Nanobody mutations at the surface of a bacterial GIY-YIG domain protein

The target was a bacterial GIY-YIG domain-containing protein, modelled with this sequence: MKGYVYILASKRNGTLYTGVTRDLPRRLLEHQNDLTPGFTSRYGVKTLVWFEEFDLLTSAITREKTMKKWPRKWKLNLIEELNPEWEDISHHLHGL

The starting binder was a nanobody with this sequence: EVQLVESGGGLVQAGGSLRLFCAASGFTDSGSQMAWLRQAPGKRREWVALIGSRGLTAYAKSVKDRFTISRDNAKNTVSLQMNSLKPEDTAIYFCAKANVDDDGSTVSWGQGTQVTVSS

Modelled complex:
Amino acid sequence: MKGYVYILASKRNGTLYTGVTRDLPRRLLEHQNDLTPGFTSRYGVKTLVWFEEFDLLTSAITREKTMKKWPRKWKLNLIEELNPEWEDISHHLHGL
Amino acid sequence: EVQLVESGGGLVQAGGSLRLFCAASGFTDSGSQMAWLRQAPGKRREWVALIGSRGLTAYAKSVKDRFTISRDNAKNTVSLQMNSLKPEDTAIYFCAKANVDDDGSTVSWGQGTQVTVSS
């Protein structure tokens, strides 16, 4: 079963949230519609700015745990290099 | 060390098509996101297309429905099919690979390939 690690942002250089899911489109819809109570809904962290796919959900979970411990600067570097406009990737996903 | 080499750039008439290729070497992990970005004269580098290790793709609004990113994990290549080209697509196109592991993240870049679309 495949898995996804993703980063949400509230805005350019804003609050970041790292998450893991087996179903990225469904999870993003939950965030966008405030269906998941907690940090992201409280602080409006809904913009998908980065993702990664994994062949196994267990690999994704391990990576997400590691990434939650990253300094903010490491997450910012990843975003600034691959998504410098901080575009919401969720509106452009294909192949689901 | 990850090395990325772009090819396939050139001069093309507006409305034409071009296919870019990116060959990646020097890594053992095919599970990382790859991307095409571009930089036009006088502009900031911008995202064009992304592809995950299992084929999930995303496109910038300006190229949606005209460009198609694909990857061949067996050959460690990523390509960008560009159709209905416009003069505004003129830029240096860069291939990029995210290298994400437990001790951080880095992004590897190719040297770029020039695409010029004439009217």

The site centred on the target's strand from Trp50 to Phe54. The binder's CDR2 loop lay against that strand and the target's C-terminal stretch, His92 to Leu96, while CDR3 covered a largely helical patch including target Arg63, Trp70, Leu78, Glu81 and Leu82. Numbering runs sequentially along each chain and follows no antibody scheme. All structures and outcomes here were predicted, not measured.

The first round paired p.Thr57Ile in CDR2 with p.Asp101Ser in CDR3, and the resulting binder was predicted to outbind the starting design. Ile57 kept the main-chain hydrogen bond to target His94 and added packing against that residue, as a larger, nonpolar side chain might. Ser101, like the aspartate, only grazed target Arg63 and Trp70. The new packing may have outweighed contacts lost elsewhere with target His92 and Trp70, but neither mutation was tested alone. Both entered the baseline, the best design so far, on which each subsequent round was built.

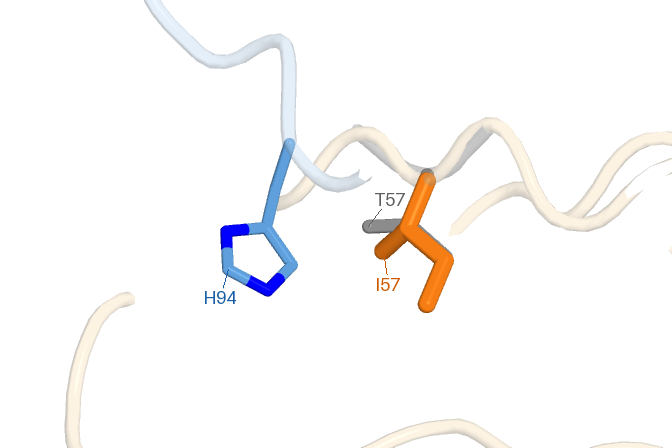
The p.Thr57Ile mutation beside target His94, with the old side chain in gray, the new one in orange and the target in blue. Here and below, any dashes link polar atoms that lie close in one sampled model; only those that persist from model to model count as bonds in the text.

Introducing p.Gln33Arg in CDR1 with p.Ser105Leu and p.Val107Gly in CDR3 lowered predicted affinity sharply. Gln33 had hydrogen-bonded to the backbone of target Phe51, Val107 had rested on target Glu81 and Leu82, and Ser105 had made little contact. The variant could not be placed reliably, so its contacts were unknown. Replacing a neutral amide with a long cation, or stripping away the valine side chain, could each have hurt. The baseline stood.

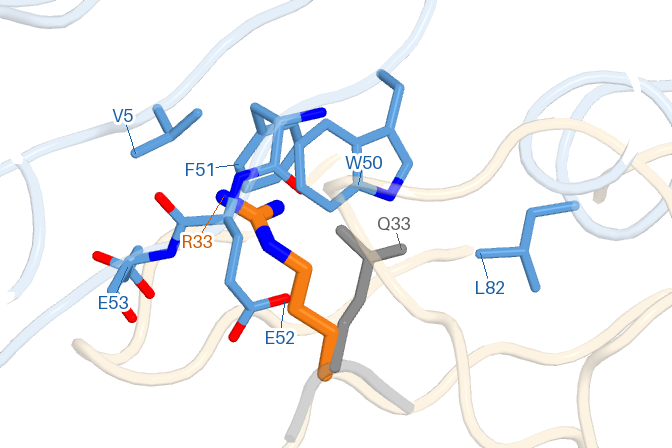
The p.Gln33Arg mutation, overlaid on the earlier pose, near target Trp50, Phe51, Glu52 and Leu82.

With p.Ala98Gly in place in CDR3, the target was predicted to be engaged less well than by the baseline. Alanine and glycine both barely reached target Leu82, so the local contacts did not explain the drop. Glycine may have loosened the base of the loop or left a gap there. Alanine was retained.

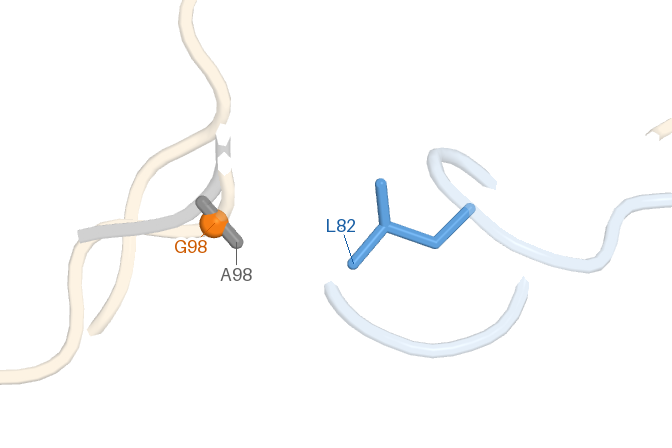
The p.Ala98Gly mutation beside target Leu82.

Predicted binding after p.Arg54His in CDR2 was essentially unchanged. Arginine had formed a salt bridge with target Asp55, but also held its positive charge near target Lys2. Histidine hydrogen-bonded to Asp55 instead, added packing against target Phe54 and preserved the backbone bond to target Glu53. Losing an attraction and a repulsion together may have evened out, and the baseline kept its arginine.

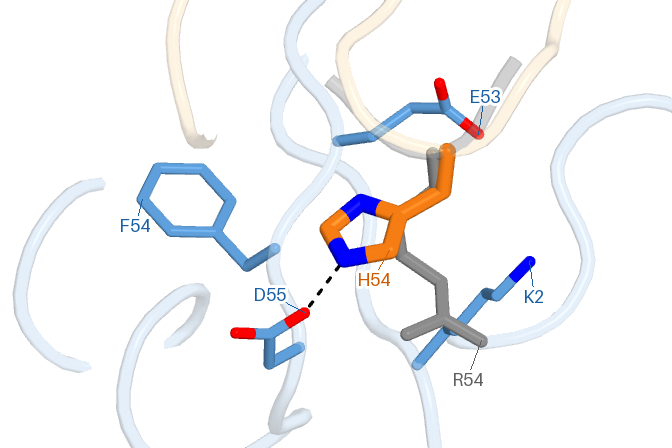
The p.Arg54His mutation among target Lys2, Glu53, Phe54 and Asp55.

In the fifth round, the binder with p.Ala98Gln was predicted to outbind the baseline by a wide margin. Where alanine had scarcely reached the target, glutamine packed against Leu82 and hydrogen-bonded to Trp50, Glu81 and the backbone of Leu78. Its length and neutral amide, which both donates and accepts hydrogen bonds, apparently suited this mix of polar and greasy groups. Target Glu81 also gained a bond from binder Ser105 while losing contact with binder Trp109. Gln98 was carried forward.

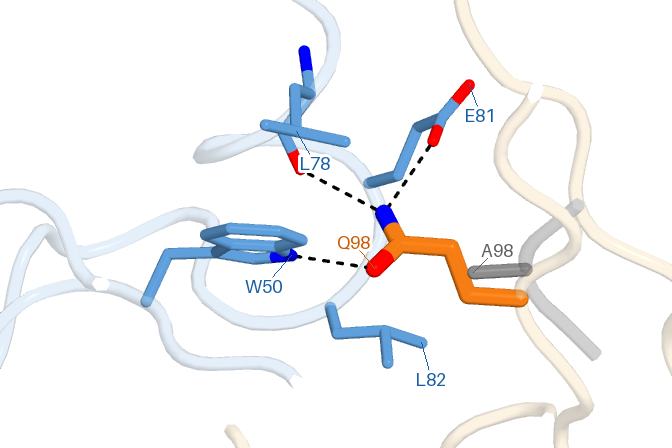
The p.Ala98Gln mutation among target Trp50, Leu78, Glu81 and Leu82.

Introducing p.Gln33Ile together with p.Leu56Phe in CDR2 greatly reduced computed affinity, and left no trustworthy model of the complex. Isoleucine could not supply the side-chain hydrogen bond that Gln33 had made to the backbone of target Phe51. Leu56 had nestled among target Tyr4, Phe51, Glu53 and Leu93, where a rigid aromatic ring may not have fitted. Either change could have been responsible, and neither was kept.

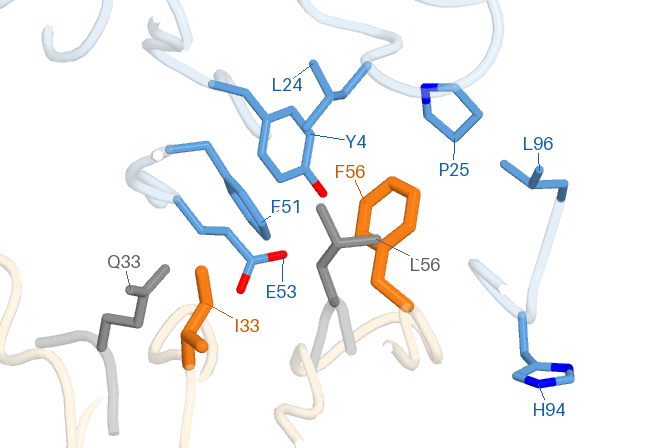
The p.Leu56Phe and p.Gln33Ile mutations, with target residues including Tyr4, Leu24, Phe51 and Glu53.

With p.Arg54Gly and the CDR3 mutations p.Asp102Pro and p.Thr106Ser in place, modelled engagement of the target was about as good as the baseline's. Gly54 gave up the salt bridge and packing, but its backbone bonded to target Lys2 and Glu53. Pro102 lost the packing against target Thr66 while keeping a backbone bond to target Trp70, and Ser106 gained a backbone bond to target Glu81. Main-chain contacts may have sufficed at these positions. The baseline did not change.

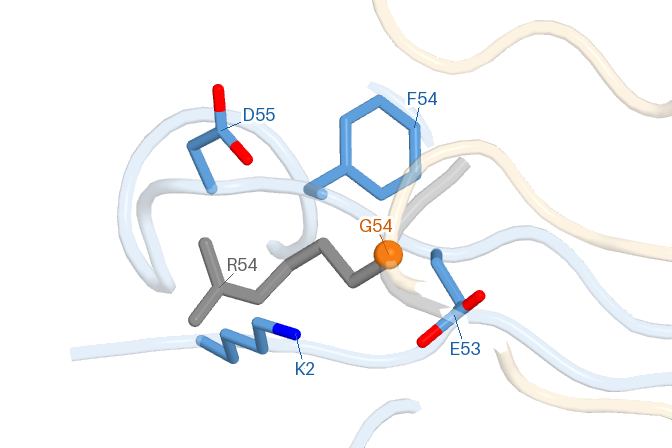
The p.Arg54Gly mutation with target Lys2, Glu53, Phe54 and Asp55.

After p.Ile57Ala, p.Ala58Leu and p.Gln98Tyr, predicted binding fell steeply, and no dependable binding mode emerged. In CDR2, Ile57 had leaned on target His94 and the small Ala58 on target Ile89, so the variant shrank one packing residue and enlarged its neighbour. A tyrosine ring was also unlikely to reproduce the amide bonds of Gln98. These effects could not be separated, and the set was dropped.

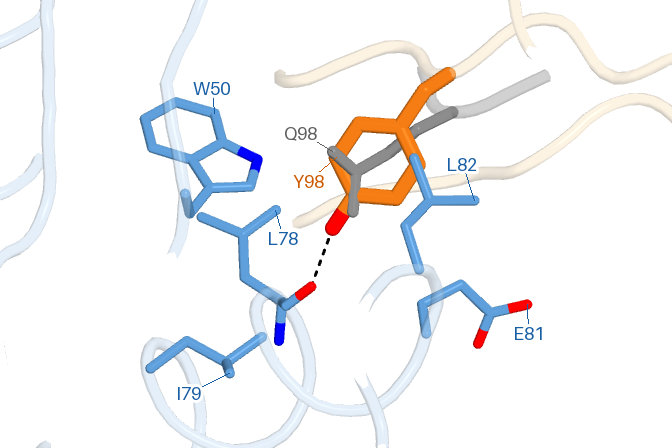
The p.Gln98Tyr mutation near target Trp50, Leu78, Ile79, Glu81 and Leu82.

The binder with p.Arg54Gly alone was predicted to match the baseline. Again the salt bridge to target Asp55 disappeared along with the like-charge approach to target Lys2, leaving backbone bonds to Lys2 and Glu53. Binder Leu56 also stopped packing against target Glu53. Together with the histidine result, this suggested that the arginine side chain offered little net benefit, although it remained in the baseline.

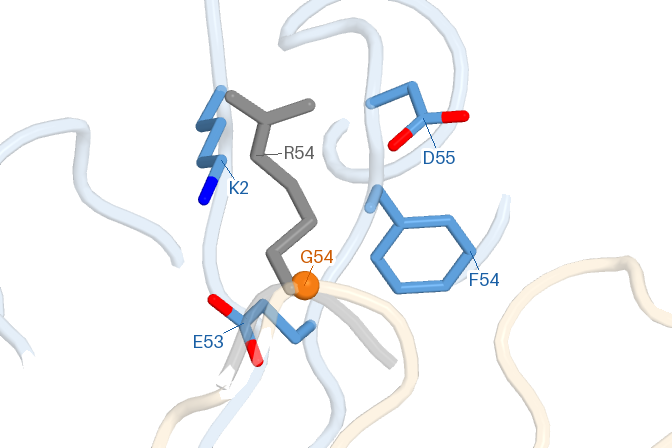
The p.Arg54Gly mutation beside target Lys2 and Glu53 to Asp55.

In the tenth round, introducing p.Gln98Asp, p.Asp102Thr and p.Gly104Trp into CDR3 lowered predicted affinity severely. The shorter Asp98 lost the glutamine's contacts and put a negative charge near target Glu52. Thr102 and Trp104 made backbone bonds to target Thr66 and Arg63, respectively, while binder Val100 lost its bond to Arg63 and its packing against target Trp70. The aspartate was a plausible culprit, but the shifted loop contacts could also have mattered. None of the mutations was retained.

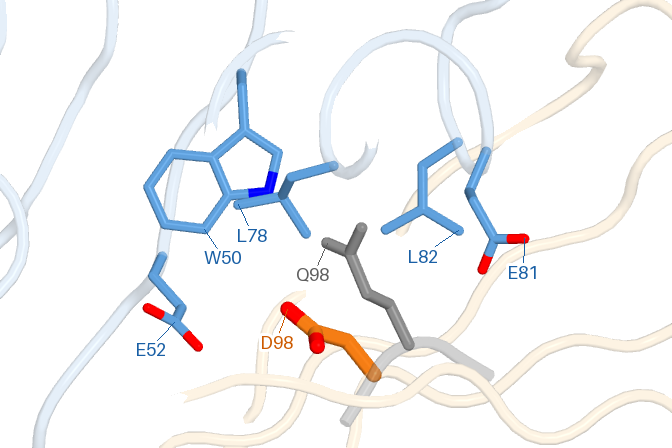
The p.Gln98Asp mutation among target Trp50, Glu52, Leu78, Glu81 and Leu82.

With p.Ala35Tyr in place in CDR1, the target was predicted to be engaged better than by the baseline. Both residues packed against target Leu82, but the ring presumably covered more of that hydrophobic side chain. Binder Arg44 gained a salt bridge to target Glu80, and binder Lys61 a backbone bond to target Glu87. Binder Gln98 picked up packing against target Trp50 while losing its bonds to Leu78 and Glu81, so those bonds seemed not to be indispensable. Tyr35 joined the baseline.

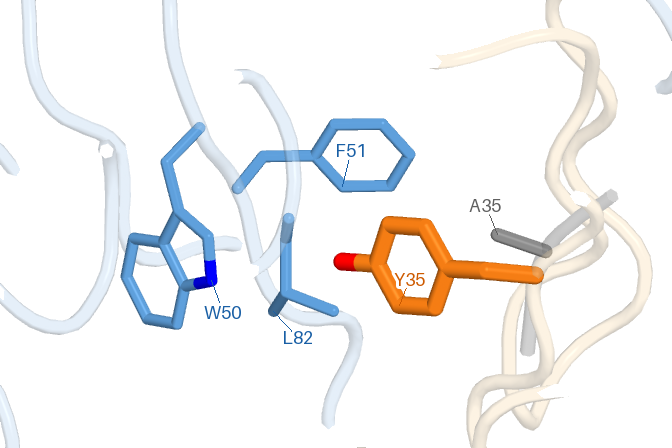
The p.Ala35Tyr mutation near target Trp50, Phe51 and Leu82.

Computed binding after p.Gly52Asp and p.Leu56Asp, both in CDR2, was far weaker, and the binder's placement became uncertain. Gly52 had sat just within reach of target Glu53, and Leu56 had packed against that glutamate as well as target Tyr4, Phe51, Leu93 and Leu96. Carboxylates would be expected to repel the glutamate and to be costly to bury among nonpolar residues. The pair was discarded without either being tested alone.

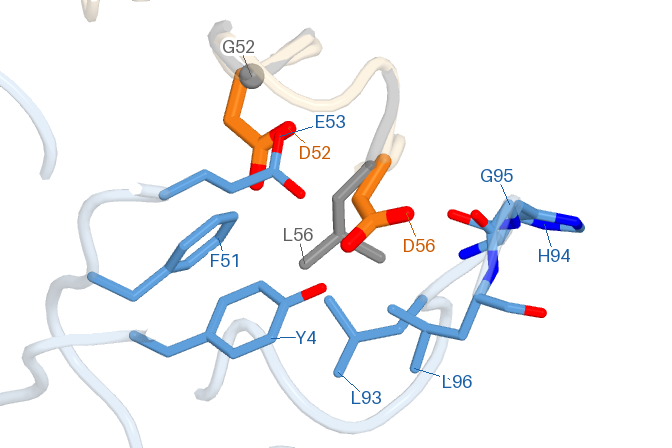
The p.Leu56Asp and p.Gly52Asp mutations, overlaid on the earlier pose, near target Tyr4, Phe51, Glu53, Leu93 and Leu96.

The binder with p.Val100Thr in CDR3 was predicted to underperform the baseline. Threonine still lay against target Arg63, but lost valine's backbone bond to it and the packing against target Trp70. Since the two side chains are nearly the same shape, the result suggested a preference for a methyl over a hydroxyl here. New polar contacts elsewhere evidently did not compensate, and valine stayed.

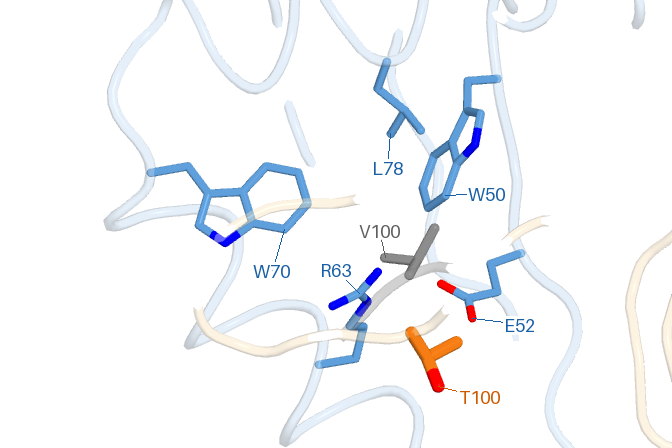
The p.Val100Thr mutation among target Trp50, Glu52, Arg63, Trp70 and Leu78.

Introducing p.Arg54His, p.Ile57Trp and p.Asp103Asn raised predicted affinity. Trp57 preserved the main-chain bond and packing with target His94 and extended onto Gly95. His54 packed against target Lys2 and Glu53 through Asp55, while Asn103 in CDR3, like the aspartate, only brushed target Trp74. Binder Leu56 gained packing against target Leu24 and Gly95, though binder Arg44 lost its salt bridge. Histidine had been neutral on an earlier baseline, making the broad indole an attractive but unproven explanation. All three mutations were carried forward.

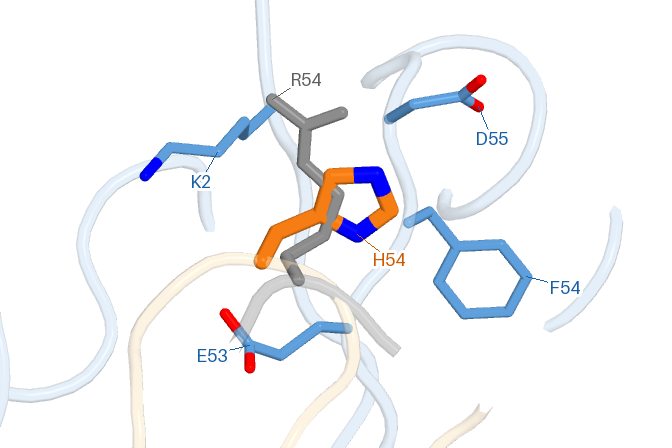
The p.Arg54His mutation beside target Lys2, Glu53, Phe54 and Asp55.

With p.Gly52Ser and p.Gln98Leu in place, predicted engagement was much poorer. Ser52 gained packing and a hydrogen bond with target Glu53, although neighbouring CDR2 contacts shifted. Gln98, which in this baseline again bonded to target Leu78 and Glu81 as well as Trp50, gave way to a leucine that merely packed against target Trp50 and Glu52. Loss of the amide would fit the other results at position 98, but a cost from the serine could not be excluded. Both were set aside.

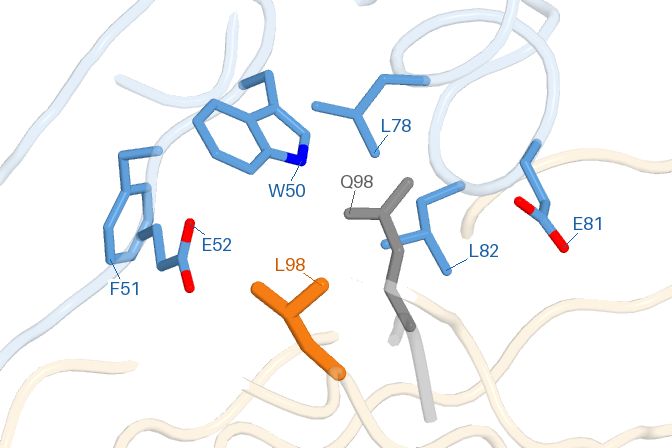
The p.Gln98Leu mutation near target Trp50, Glu52, Leu78, Glu81 and Leu82.

Modelled binding after p.Val107Ile in CDR3 stayed about the same. Isoleucine rested on target Glu81 and Leu82 just as valine had, with contacts elsewhere both gained and lost. The extra carbon seemed to be tolerated without benefit, and the baseline kept valine.

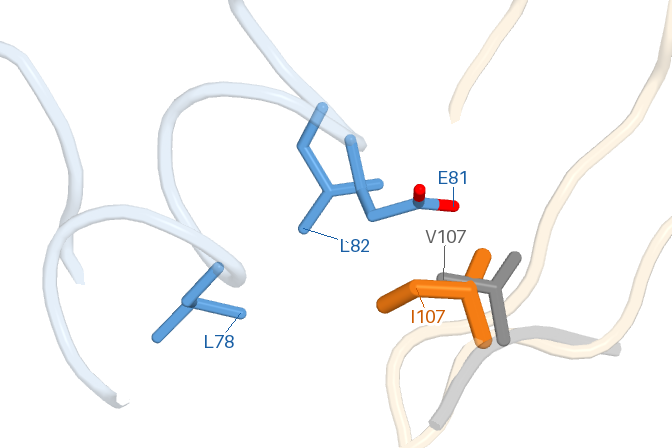
The p.Val107Ile mutation beside target Leu78, Glu81 and Leu82.

The best design was therefore that of the fourteenth round, differing from the start by p.Ala35Tyr, p.Arg54His, p.Thr57Trp, p.Ala98Gln, p.Asp101Ser and p.Asp103Asn. It was predicted to bind far better than the starting nanobody, with a confidently modelled interface.

Its sequence was: EVQLVESGGGLVQAGGSLRLFCAASGFTDSGSQMYWLRQAPGKRREWVALIGSHGLWAYAKSVKDRFTISRDNAKNTVSLQMNSLKPEDTAIYFCAKQNVSDNGSTVSWGQGTQVTVSS

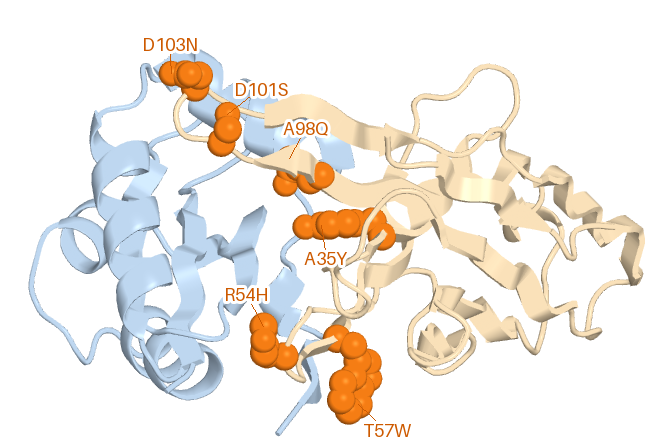
The whole final complex, with the target in pale blue, the binder in pale orange and side chains that differ from the start as orange spheres.

Overall, the predictions favored glutamine at binder position 98, long enough to hydrogen-bond to target Trp50 and pack against Leu82, with tyrosine at binder position 35 on the same leucine. They also preferred nonpolar valine to threonine at binder position 100, against target Arg63 and Trp70. Single mutations supported each of these choices. On the weaker evidence of combined mutations, they favored a binder with glutamine at 33, glycine at 52, leucine at 56 and a large hydrophobic residue at 57 along target His94 and Gly95. Binder position 54 accepted arginine, histidine or glycine, all keeping the backbone bond to target Glu53, and position 107 accepted valine or isoleucine. The predictions disfavored glycine at 98, along with combinations that replaced the amide at 33 or 98, put an aromatic ring at 56, or brought acidic side chains up to target Glu52 and Glu53.